Scientist: The target is a putative acetyltransferase from Actinomycetes: MNPLISDRLRLRELRDEDLTDLVAWWQDPEVSISQGMGPLHPRPAAAIAEQFRAWCSNQGNDAGLVVTSREDGTVLGHVALFGATVHSRAATFAIMIGPPHQGRGYGTEATRLMLRYGFAELGLHRIQLGVMAYNERGIAAYKKAGFVEEGRAREAVHRNGTWYDQVHMGILAHEWQTTTSPTT

The starting binder is this nanobody: EVQLLESGGGEVQPGGSLRLSCAASGFTFSKAFMSWYRQAPGKQREWVSIIYGSGYADYAESVKGRFTISRDNAKNTLYLQMSSLRAEDTAVYYCARVNPFSFWSGGGDADYWGQGTLVTVKP

Co-folded model of the target and the binder:
Amino acid sequence: MNPLISDRLRLRELRDEDLTDLVAWWQDPEVSISQGMGPLHPRPAAAIAEQFRAWCSNQGNDAGLVVTSREDGTVLGHVALFGATVHSRAATFAIMIGPPHQGRGYGTEATRLMLRYGFAELGLHRIQLGVMAYNERGIAAYKKAGFVEEGRAREAVHRNGTWYDQVHMGILAHEWQTTTSPTT
Amino acid sequence: EVQLLESGGGEVQPGGSLRLSCAASGFTFSKAFMSWYRQAPGKQREWVSIIYGSGYADYAESVKGRFTISRDNAKNTLYLQMSSLRAEDTAVYYCARVNPFSFWSGGGDADYWGQGTLVTVKP
């Protein structure tokens, strides 16, 4: 059984040809505003490519993978589990779905697949994330995947003269087992 | 344990050159992003340069064309070649490791620092 395949998606290693799309999407304001906790800093394409190469090196306890369509191999986005500790077996989840591919359920499907990978293959106990409170679509997708809101950092992110909350969410291995079991 | 140990600082005349070194241990050096920062007396620490895993480099505008960052992955050593030095380059220079995942949150922040090495450019 390949733990990196779902109904419509394949998670795979980064290839050089993926970088054109991933870099362009990372710098798209629609993505960077919804994903970024820090200031909007335009950066050279080569620098962004380096960060994807590092994120997807998959040496050590972190994992970064390219989300592709099983139908035709189209690059759809990127998922990662990072900051993993052997002692506490906890990691932070991150996802980017390219704007042309949003609104088709890929984000939720990729999230579920990466949770299966993190819990079942990597043996994590806990997976966590931070998300901007104004990113209602992202919060809803994480809840569908089984994440639970654990708190808010009030006015934690400054953007364009306004302060915004960051929502903290998490899921535990035993909660994931309940979520993936047929309740129906 | 991560350790970063800078060396090569000293006094130099304006227009002179220095080469800083940073010996790294306690992590897989070849996979890390490495940076130089500096802190002048009475000022906040500022970013100078970064070098990525592939060797691609970027620089603060104030040093572009005068400073060159490089790395020797076989020796686990980061370098900063400084030329055409000016009085405003006087600072303590810090070697830093940058966690690539800090860019997910937008910062690109260093997570480990050396103790620094002093560069003094005489007036």
């Amino acid at each position: 059984m390949n733990p990196l395949i779902s109904d419509r998606l394949r998670l795979r290693e980064l290839r050089d040809e993926d970088l054109t799309d991933l870099v362009a999407w990372w710098q798209d304001p629609e993505v960077s505003i919804s994903q970024g906790m820090g200031p909007l800093h335009p950066r050279p394409a080569a620098a962004i490519a380096e960060q994807f190469r590092a994120w997807c090196s998959n040496q050590g306890n972190d994992a970064g993978l390219v989300v592709t369509s099983r139908e035709d191999g189209t690059v759809l986005g990127h998922v990662a589990l990072f900051g993993a500790t052997v002692h506490s077996r906890a990691a932070t989840f991150a996802i980017m779905i390219g704007p042309p591919h949003q609104g088709r359920g890929y984000g939720t499907e990729a999230t579920r697949l990466m949770l299966r990978y993190g819990f079942a293959e990597l043996g994590l106990h806990r997976i966590q994330l931070g998300v901007m409170a104004y990113n209602e679509r992202g919060i809803a997708a994480y809840k569908k995947a089984g994440f639970v809101e654990e708190g808010r950092a009030r006015e934690a992110v400054h953007r364009n003269g306004t302060w915004y909350d960051q929502v903290h969410m998490g899921i535990l291995a035993h909660e994931w087992q309940t979520t993936t079991s047929p309740t129906t | 344990e991560v350790q970063l140990l800078e060396s090569g600082g000293g006094e130099v005349q304006p227009g002179g050159s220095l080469r800083l070194s940073c010996a790294a241990s306690g992590f897989t050096f070849s996979k890390a992003f490495m940076s130089w920062y500096r802190q002048a007396p009475g000022k906040q620490r500022e970013w100078v340069s970064i070098i990525y895993g592939s060797g691609y480099a970027d620089y603060a505008e104030s040093v572009k064309g005068r400073f060159t960052i490089s790395r020797d992955n076989a020796k686990n050593t980061l370098y900063l070649q400084m030329s055409s030095l000016r009085a405003e380059d006087t600072a303590v220079y810090y070697c830093a490791r940058v966690n690539p995942f800090s860019f997910w949150s937008g910062g690109g922040d260093a997570d480990y620092w050396g103790q620094g090495t002093l560069v003094t450019v005489k007036p």

Colleague: All the structures and binding effects we discuss are computed, not measured.

Scientist: Numbering sequentially along each chain, is the binder substitution p.Lys31Thr favourable or unfavourable for binding?

Colleague: Neither; it is predicted to be neutral. Lys31 in CDR1 lies against target Gln59 and hydrogen-bonds to it, while the shorter threonine hardly reaches it. That contact seems dispensable, and the starting design remains the baseline.

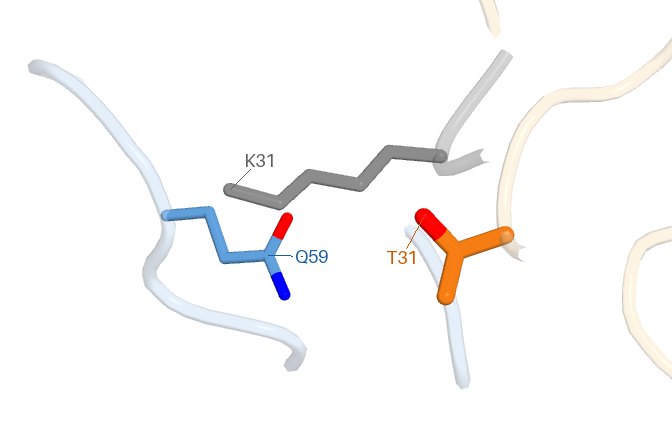
The p.Lys31Thr substitution beside target Gln59, with the old side chain gray, the new one orange and target residues blue. Here and below, any dashes link polar atoms that lie close in one sampled model; the description keeps to bonds found in a majority of the models.

Scientist: Is p.Asp58Glu predicted to strengthen or weaken binding?

Colleague: Predicted to strengthen it. Asp58 in CDR2 only grazes target Pro44. Glutamate rests against Pro44 and forms a salt bridge with target Arg43, probably because its extra methylene carries the charge farther. Glu58 joins the baseline.

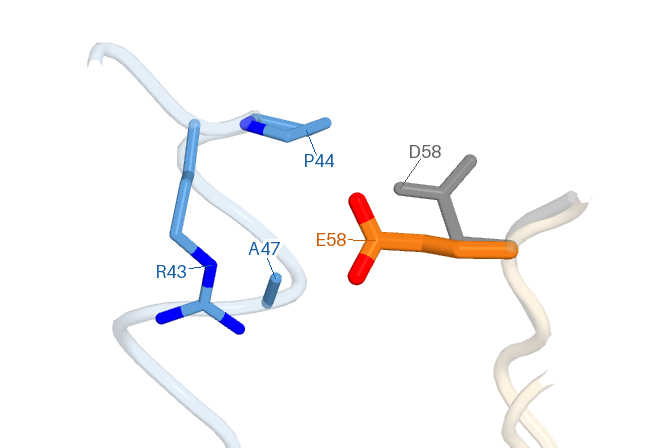
The p.Asp58Glu substitution with target Arg43, Pro44 and Ala47.

Scientist: Would p.Ser105Gly be a gain or a loss?

Colleague: Neither one, by prediction. In this baseline, Ser105 in CDR3 just brushes target Met37 and Gly38. Glycine makes backbone-to-backbone hydrogen bonds with them, but the binder's Glu58 loses its salt bridge to target Arg43. The changes may offset each other, and Ser105 stays.

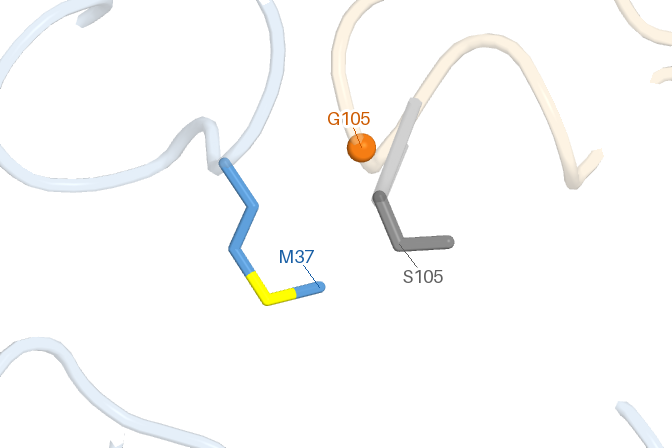
The p.Ser105Gly substitution with target Met37.

Scientist: Is p.Phe101Tyr favourable or unfavourable?

Colleague: It looks neutral in the predictions. Either ring at this CDR3 position sits against target Trp55, Asp62 and Phe82. Tyrosine adds a hydrogen bond to the Trp55 backbone, and binder Lys31 gains one to the backbone of target Gln59. The shared ring packing may matter more than these additions. Phe101 is retained.

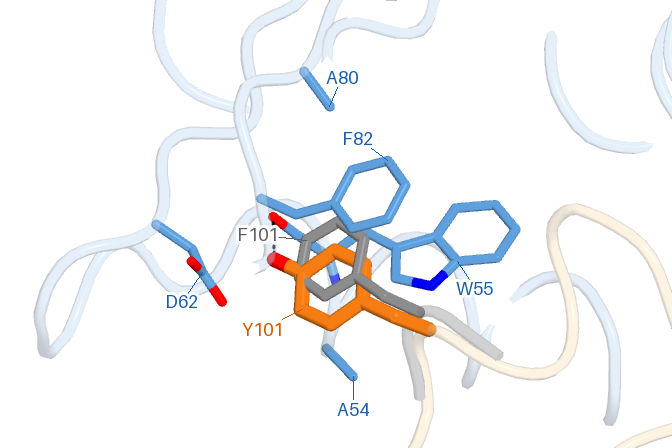
The p.Phe101Tyr substitution with target residues including Trp55, Asp62 and Phe82.

Scientist: Should we expect p.Pro100Gly to strengthen or weaken binding?

Colleague: It is predicted to weaken it greatly. Pro100 in CDR3 nestles against target Ala54, and its backbone hydrogen-bonds to target Trp55. The glycine variant has no reliable modelled placement, so its contacts are unknown. Trading a rigid ring for the most flexible residue plausibly loosens the loop. Pro100 stays.

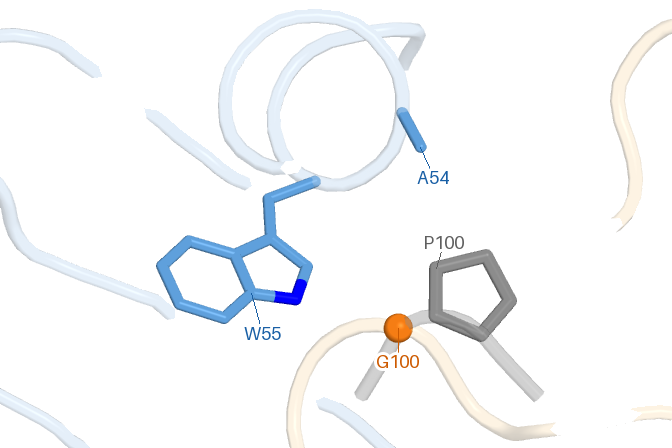
The p.Pro100Gly substitution with target Ala54 and Trp55.

Scientist: Would p.Phe103Glu be a gain or a loss for binding?

Colleague: A predicted loss. Phe103 in CDR3 lies against target Arg43 and Gln51. Glutamate instead forms a salt bridge with Arg43, a hydrogen bond to target Trp26 and a backbone-to-backbone bond with target Met37. The backbone of binder Pro100 also gains a bond to Gln51. These polar contacts may not repay the cost of stripping water from a charge, and the baseline keeps Phe103.

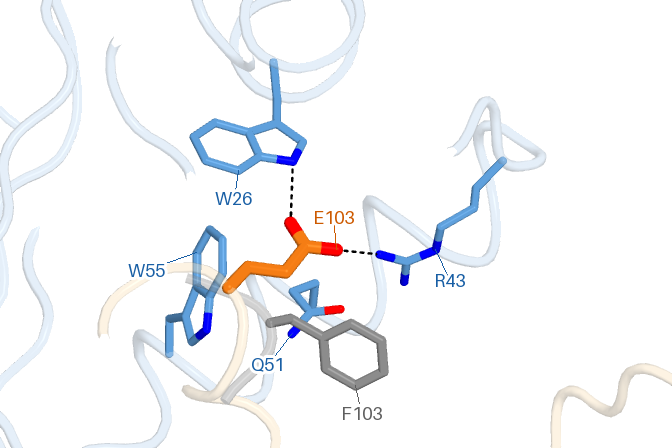
The p.Phe103Glu substitution with target Trp26, Arg43, Gln51 and Trp55.

Scientist: At the same position, is p.Phe103Val favourable or unfavourable?

Colleague: Neither; computed binding is about the same. Valine exchanges the ring's contacts with target Arg43 and Gln51 for packing against target Trp26 and Trp55, plus a backbone hydrogen bond with target Met37. A smaller nonpolar side chain apparently serves as well, though the baseline is unchanged.

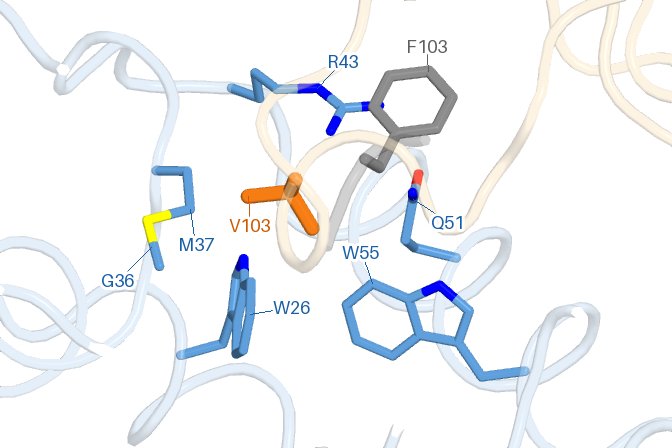
The p.Phe103Val substitution with target residues including Trp26, Met37, Arg43, Gln51 and Trp55.

Scientist: Is p.Phe103Thr predicted to strengthen or weaken binding?

Colleague: Predicted to weaken it. Threonine gives up the phenylalanine's packing without finding a lasting contact of its own, and binder Trp104 loses touch with target Ile95. Threonine is shaped like valine, with a hydroxyl replacing a methyl, so polarity is a likelier cause than size. It is not carried forward.

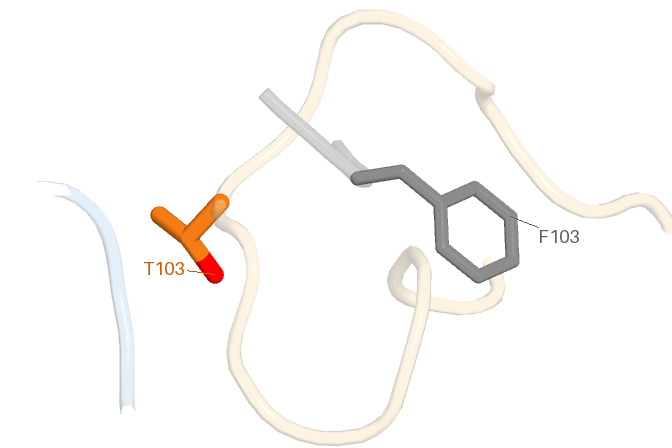
The p.Phe103Thr substitution, with the old binder laid onto the new pose and no target residue near enough to draw.

Scientist: And p.Phe103Asn, a gain or a loss?

Colleague: A loss, as modelled. The packing against target Arg43 and Gln51 gives way to a glancing contact with target Gly38, and binder Trp104 again parts from target Ile95. Together, these variants suggest that position 103 prefers a nonpolar side chain. Phenylalanine stays.

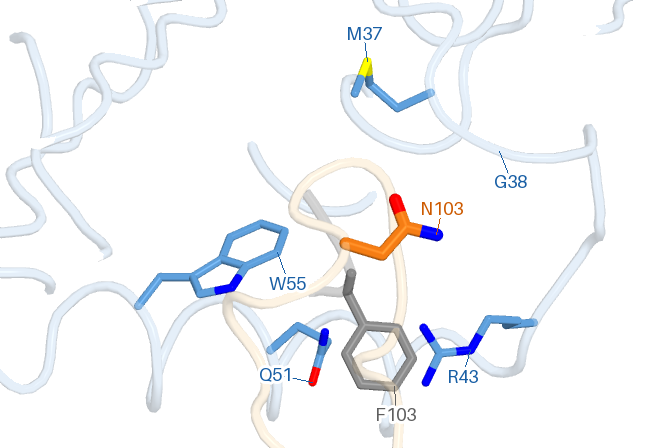
The p.Phe103Asn substitution with target residues including Gly38, Arg43 and Gln51.

Scientist: Is the next step, p.Trp104Tyr, favourable or unfavourable?

Colleague: Favourable, by prediction. Trp104 in CDR3 contacts target Trp26, Trp55, Ala94 and Ile95. Tyrosine keeps all but Ile95, adds His78 and Ala80 on a target strand, and hydrogen-bonds to His78. It probably suits this largely hydrophobic pocket by supplying an aromatic ring along with a hydroxyl for the histidine. Tyr104 joins Glu58 in the baseline.

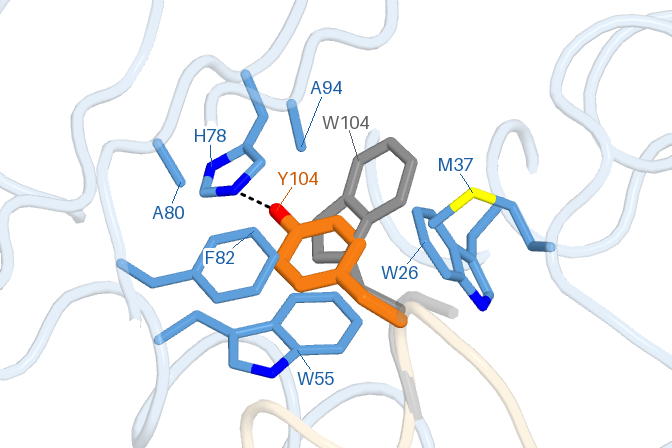
The p.Trp104Tyr substitution with target residues including Trp26, Trp55, His78, Ala80 and Ala94.

Scientist: Is p.Phe33Lys expected to strengthen or weaken binding?

Colleague: Expected to weaken it sharply. Phe33 in CDR1 covers Glu50, Gln51 and Ala54 on a target helix, and with lysine no trustworthy bound arrangement emerges. Although a positive charge near Glu50 might look attractive, this surface seems to need the broad ring more. Phe33 remains.

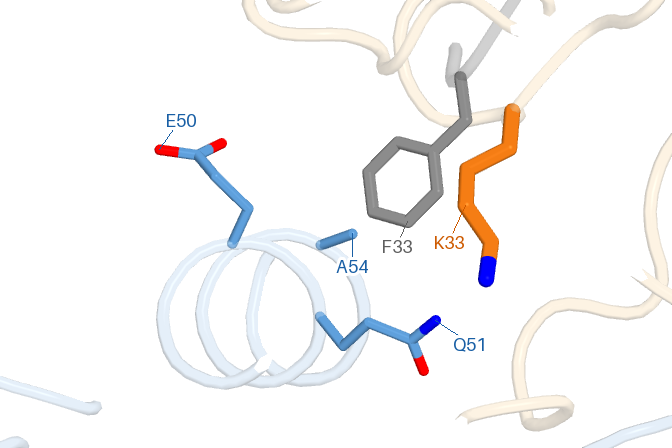
The p.Phe33Lys substitution with target Glu50, Gln51 and Ala54.

Scientist: Would p.Tyr104Glu be a gain or a loss?

Colleague: A large predicted loss. Tyr104 sits among target Trp26, Trp55, His78, Ala80 and Ala94, whereas the glutamate variant cannot be placed with confidence. Removing the ring and putting a charge in such nonpolar surroundings is probably costly. Tyr104 stays.

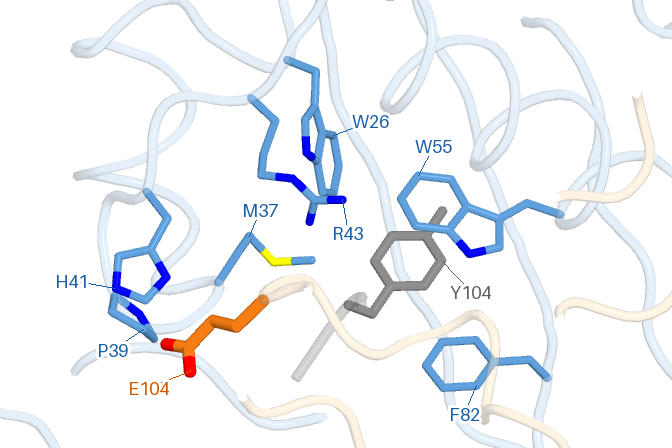
The p.Tyr104Glu variant laid onto the earlier design's pose, with target residues including Trp26, Met37, Trp55 and Phe82.

Scientist: Tell me whether p.Tyr104Asn is favourable or unfavourable.

Colleague: Strongly unfavourable in the predictions, again with no dependable pose. Asparagine is uncharged, so charge alone cannot explain both results. It is probably too small to reproduce tyrosine's packing or its reach to target His78. The pocket appears to want an aromatic ring, and the baseline keeps its tyrosine.

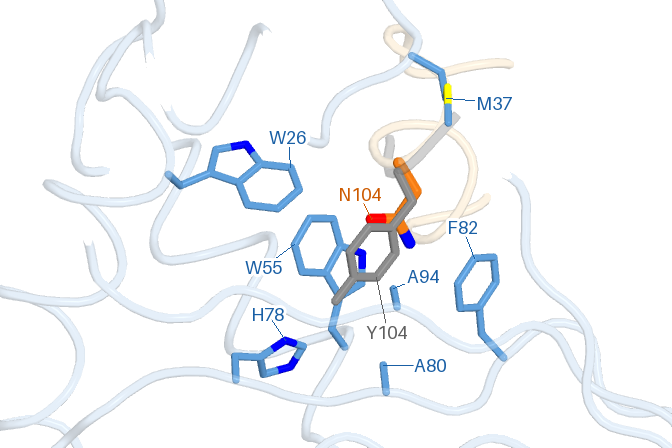
The p.Tyr104Asn substitution with target residues including Trp26, Trp55, His78, Ala80 and Ala94.

Scientist: Is p.Pro100Gln predicted to strengthen or weaken binding?

Colleague: Predicted to weaken it greatly. Glutamine preserves proline's contact with target Ala54 and its backbone bond to target Trp55, and binder Phe103 even gains packing against Trp55, so the contacts don't explain the result. Since glycine also fares badly, proline's restraint on the backbone may be what matters. Pro100 is kept.

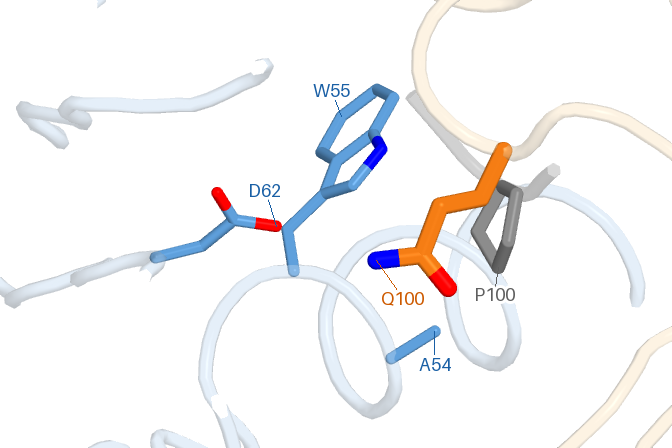
The p.Pro100Gln substitution with target Ala54, Trp55 and Asp62.

Scientist: Would p.Ser54Met be a gain or a loss?

Colleague: Neither one, as computed. Ser54 in CDR2 hydrogen-bonds to target Glu50 through both backbone and side chain. Methionine keeps the backbone bond and replaces the other with packing, while the backbones of binder Gly55 and Tyr56 gain bonds to Glu50. That may compensate for the missing hydroxyl. Ser54 stays.

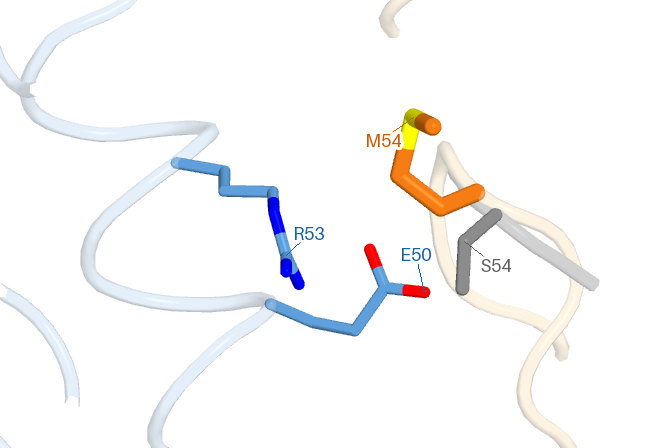
The p.Ser54Met substitution with target Glu50 and Arg53.

Scientist: Is p.Gly53Pro favourable or unfavourable?

Colleague: Strongly favourable, by prediction. Both residues at this CDR2 position only skim target Glu50, so direct contact doesn't account for it. Elsewhere, binder Tyr52 gains a hydrogen bond to target Gln51, and binder Phe103 settles against target Trp55. Binder Lys31 and Tyr56 lose their packing against target Gln59 and Ala46, respectively. Proline may hold the loop in a shape that fits the target helix. Pro53 enters the baseline.

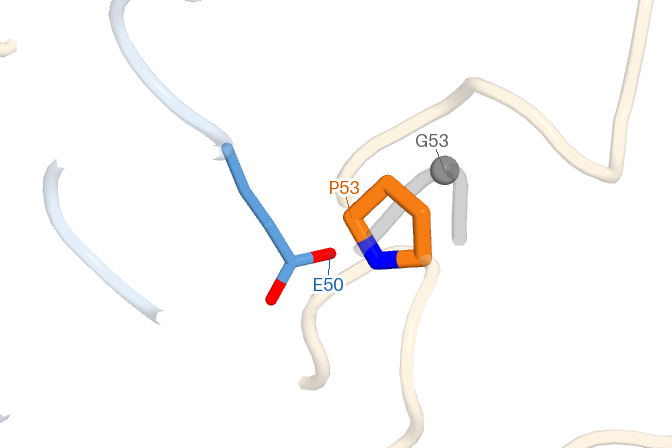
The p.Gly53Pro substitution with target Glu50.

Scientist: Is p.Ser105Tyr predicted to strengthen or weaken binding?

Colleague: Neither; predicted binding stays about the same. Ser105 now leans on Met37 in a target loop and shares a backbone hydrogen bond with the neighbouring Gly38. Tyrosine contacts target Phe82 instead, apparently an even trade, so this step leaves the baseline as it is.

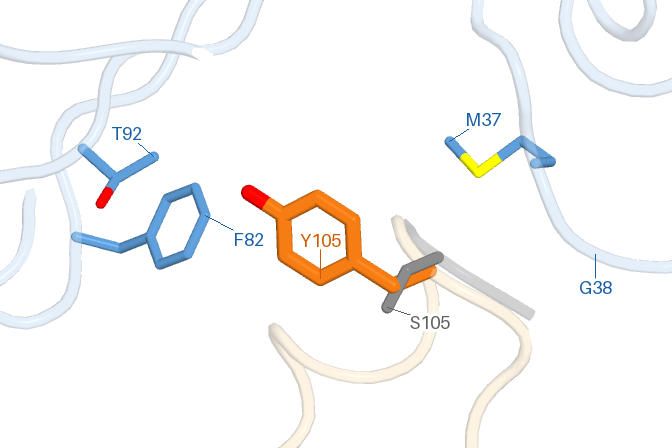
The p.Ser105Tyr substitution with target Met37, Gly38, Phe82 and Thr92.

Scientist: Would p.Tyr52Asn be a gain or a loss?

Colleague: A large loss in predicted binding. Tyr52 in CDR2 lies along target Ala47 and Glu50 and hydrogen-bonds to target Gln51. With asparagine, the binder's placement becomes uncertain. A short amide can form hydrogen bonds, but probably cannot cover the helix as the ring does. Tyr52 stays.

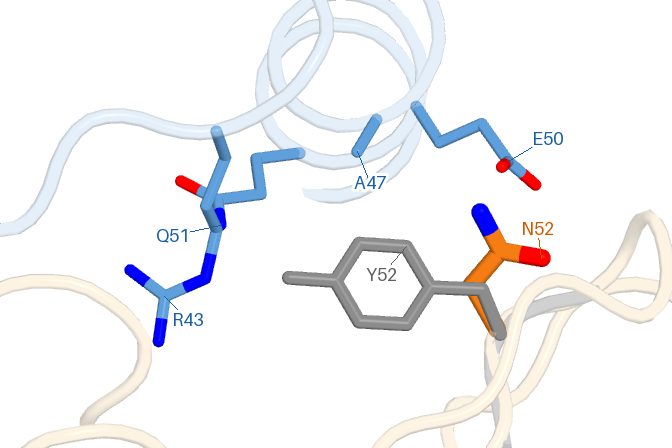
The p.Tyr52Asn variant laid onto the earlier design's pose, with target Arg43, Ala47, Glu50 and Gln51.

Scientist: Which design ranks best overall?

Colleague: The one combining p.Gly53Pro, p.Asp58Glu and p.Trp104Tyr. Its predicted binding is far better than the starting design's, and its interface is modelled with confidence.

Its sequence is: EVQLLESGGGEVQPGGSLRLSCAASGFTFSKAFMSWYRQAPGKQREWVSIIYPSGYAEYAESVKGRFTISRDNAKNTLYLQMSSLRAEDTAVYYCARVNPFSFYSGGGDADYWGQGTLVTVKP

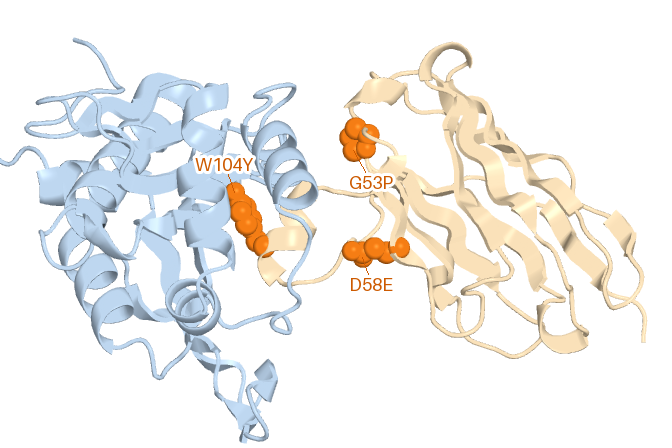
The whole final complex, with the target pale blue, the binder pale orange and the side chains that differ from the start as orange spheres.

Scientist: What does this target want from a binder?

Colleague: The predictions favour aromatic packing, supported by loops that are probably held firm. In the binder's CDR3, they favour tyrosine at 104, filling the pocket by target Trp26 and Trp55 and bonding to target His78. Beside it, they prefer a nonpolar residue at 103 and proline at 100, with either phenylalanine or tyrosine at 101.

Against the target helix bearing Ala47, Glu50, Gln51 and Ala54, they favour the binder's Phe33 and Tyr52 rings, with proline at 53. At binder position 58, glutamate is preferred to aspartate and can reach target Arg43. Binder positions 31, 54 and 105 tolerate the substitutions tried.

The predictions argue against replacing Pro100, putting polar side chains at 103, or exchanging the rings at 33, 52 and 104 for charged or small polar residues. Extra hydrogen bonds or salt bridges alone do not guarantee better predicted binding.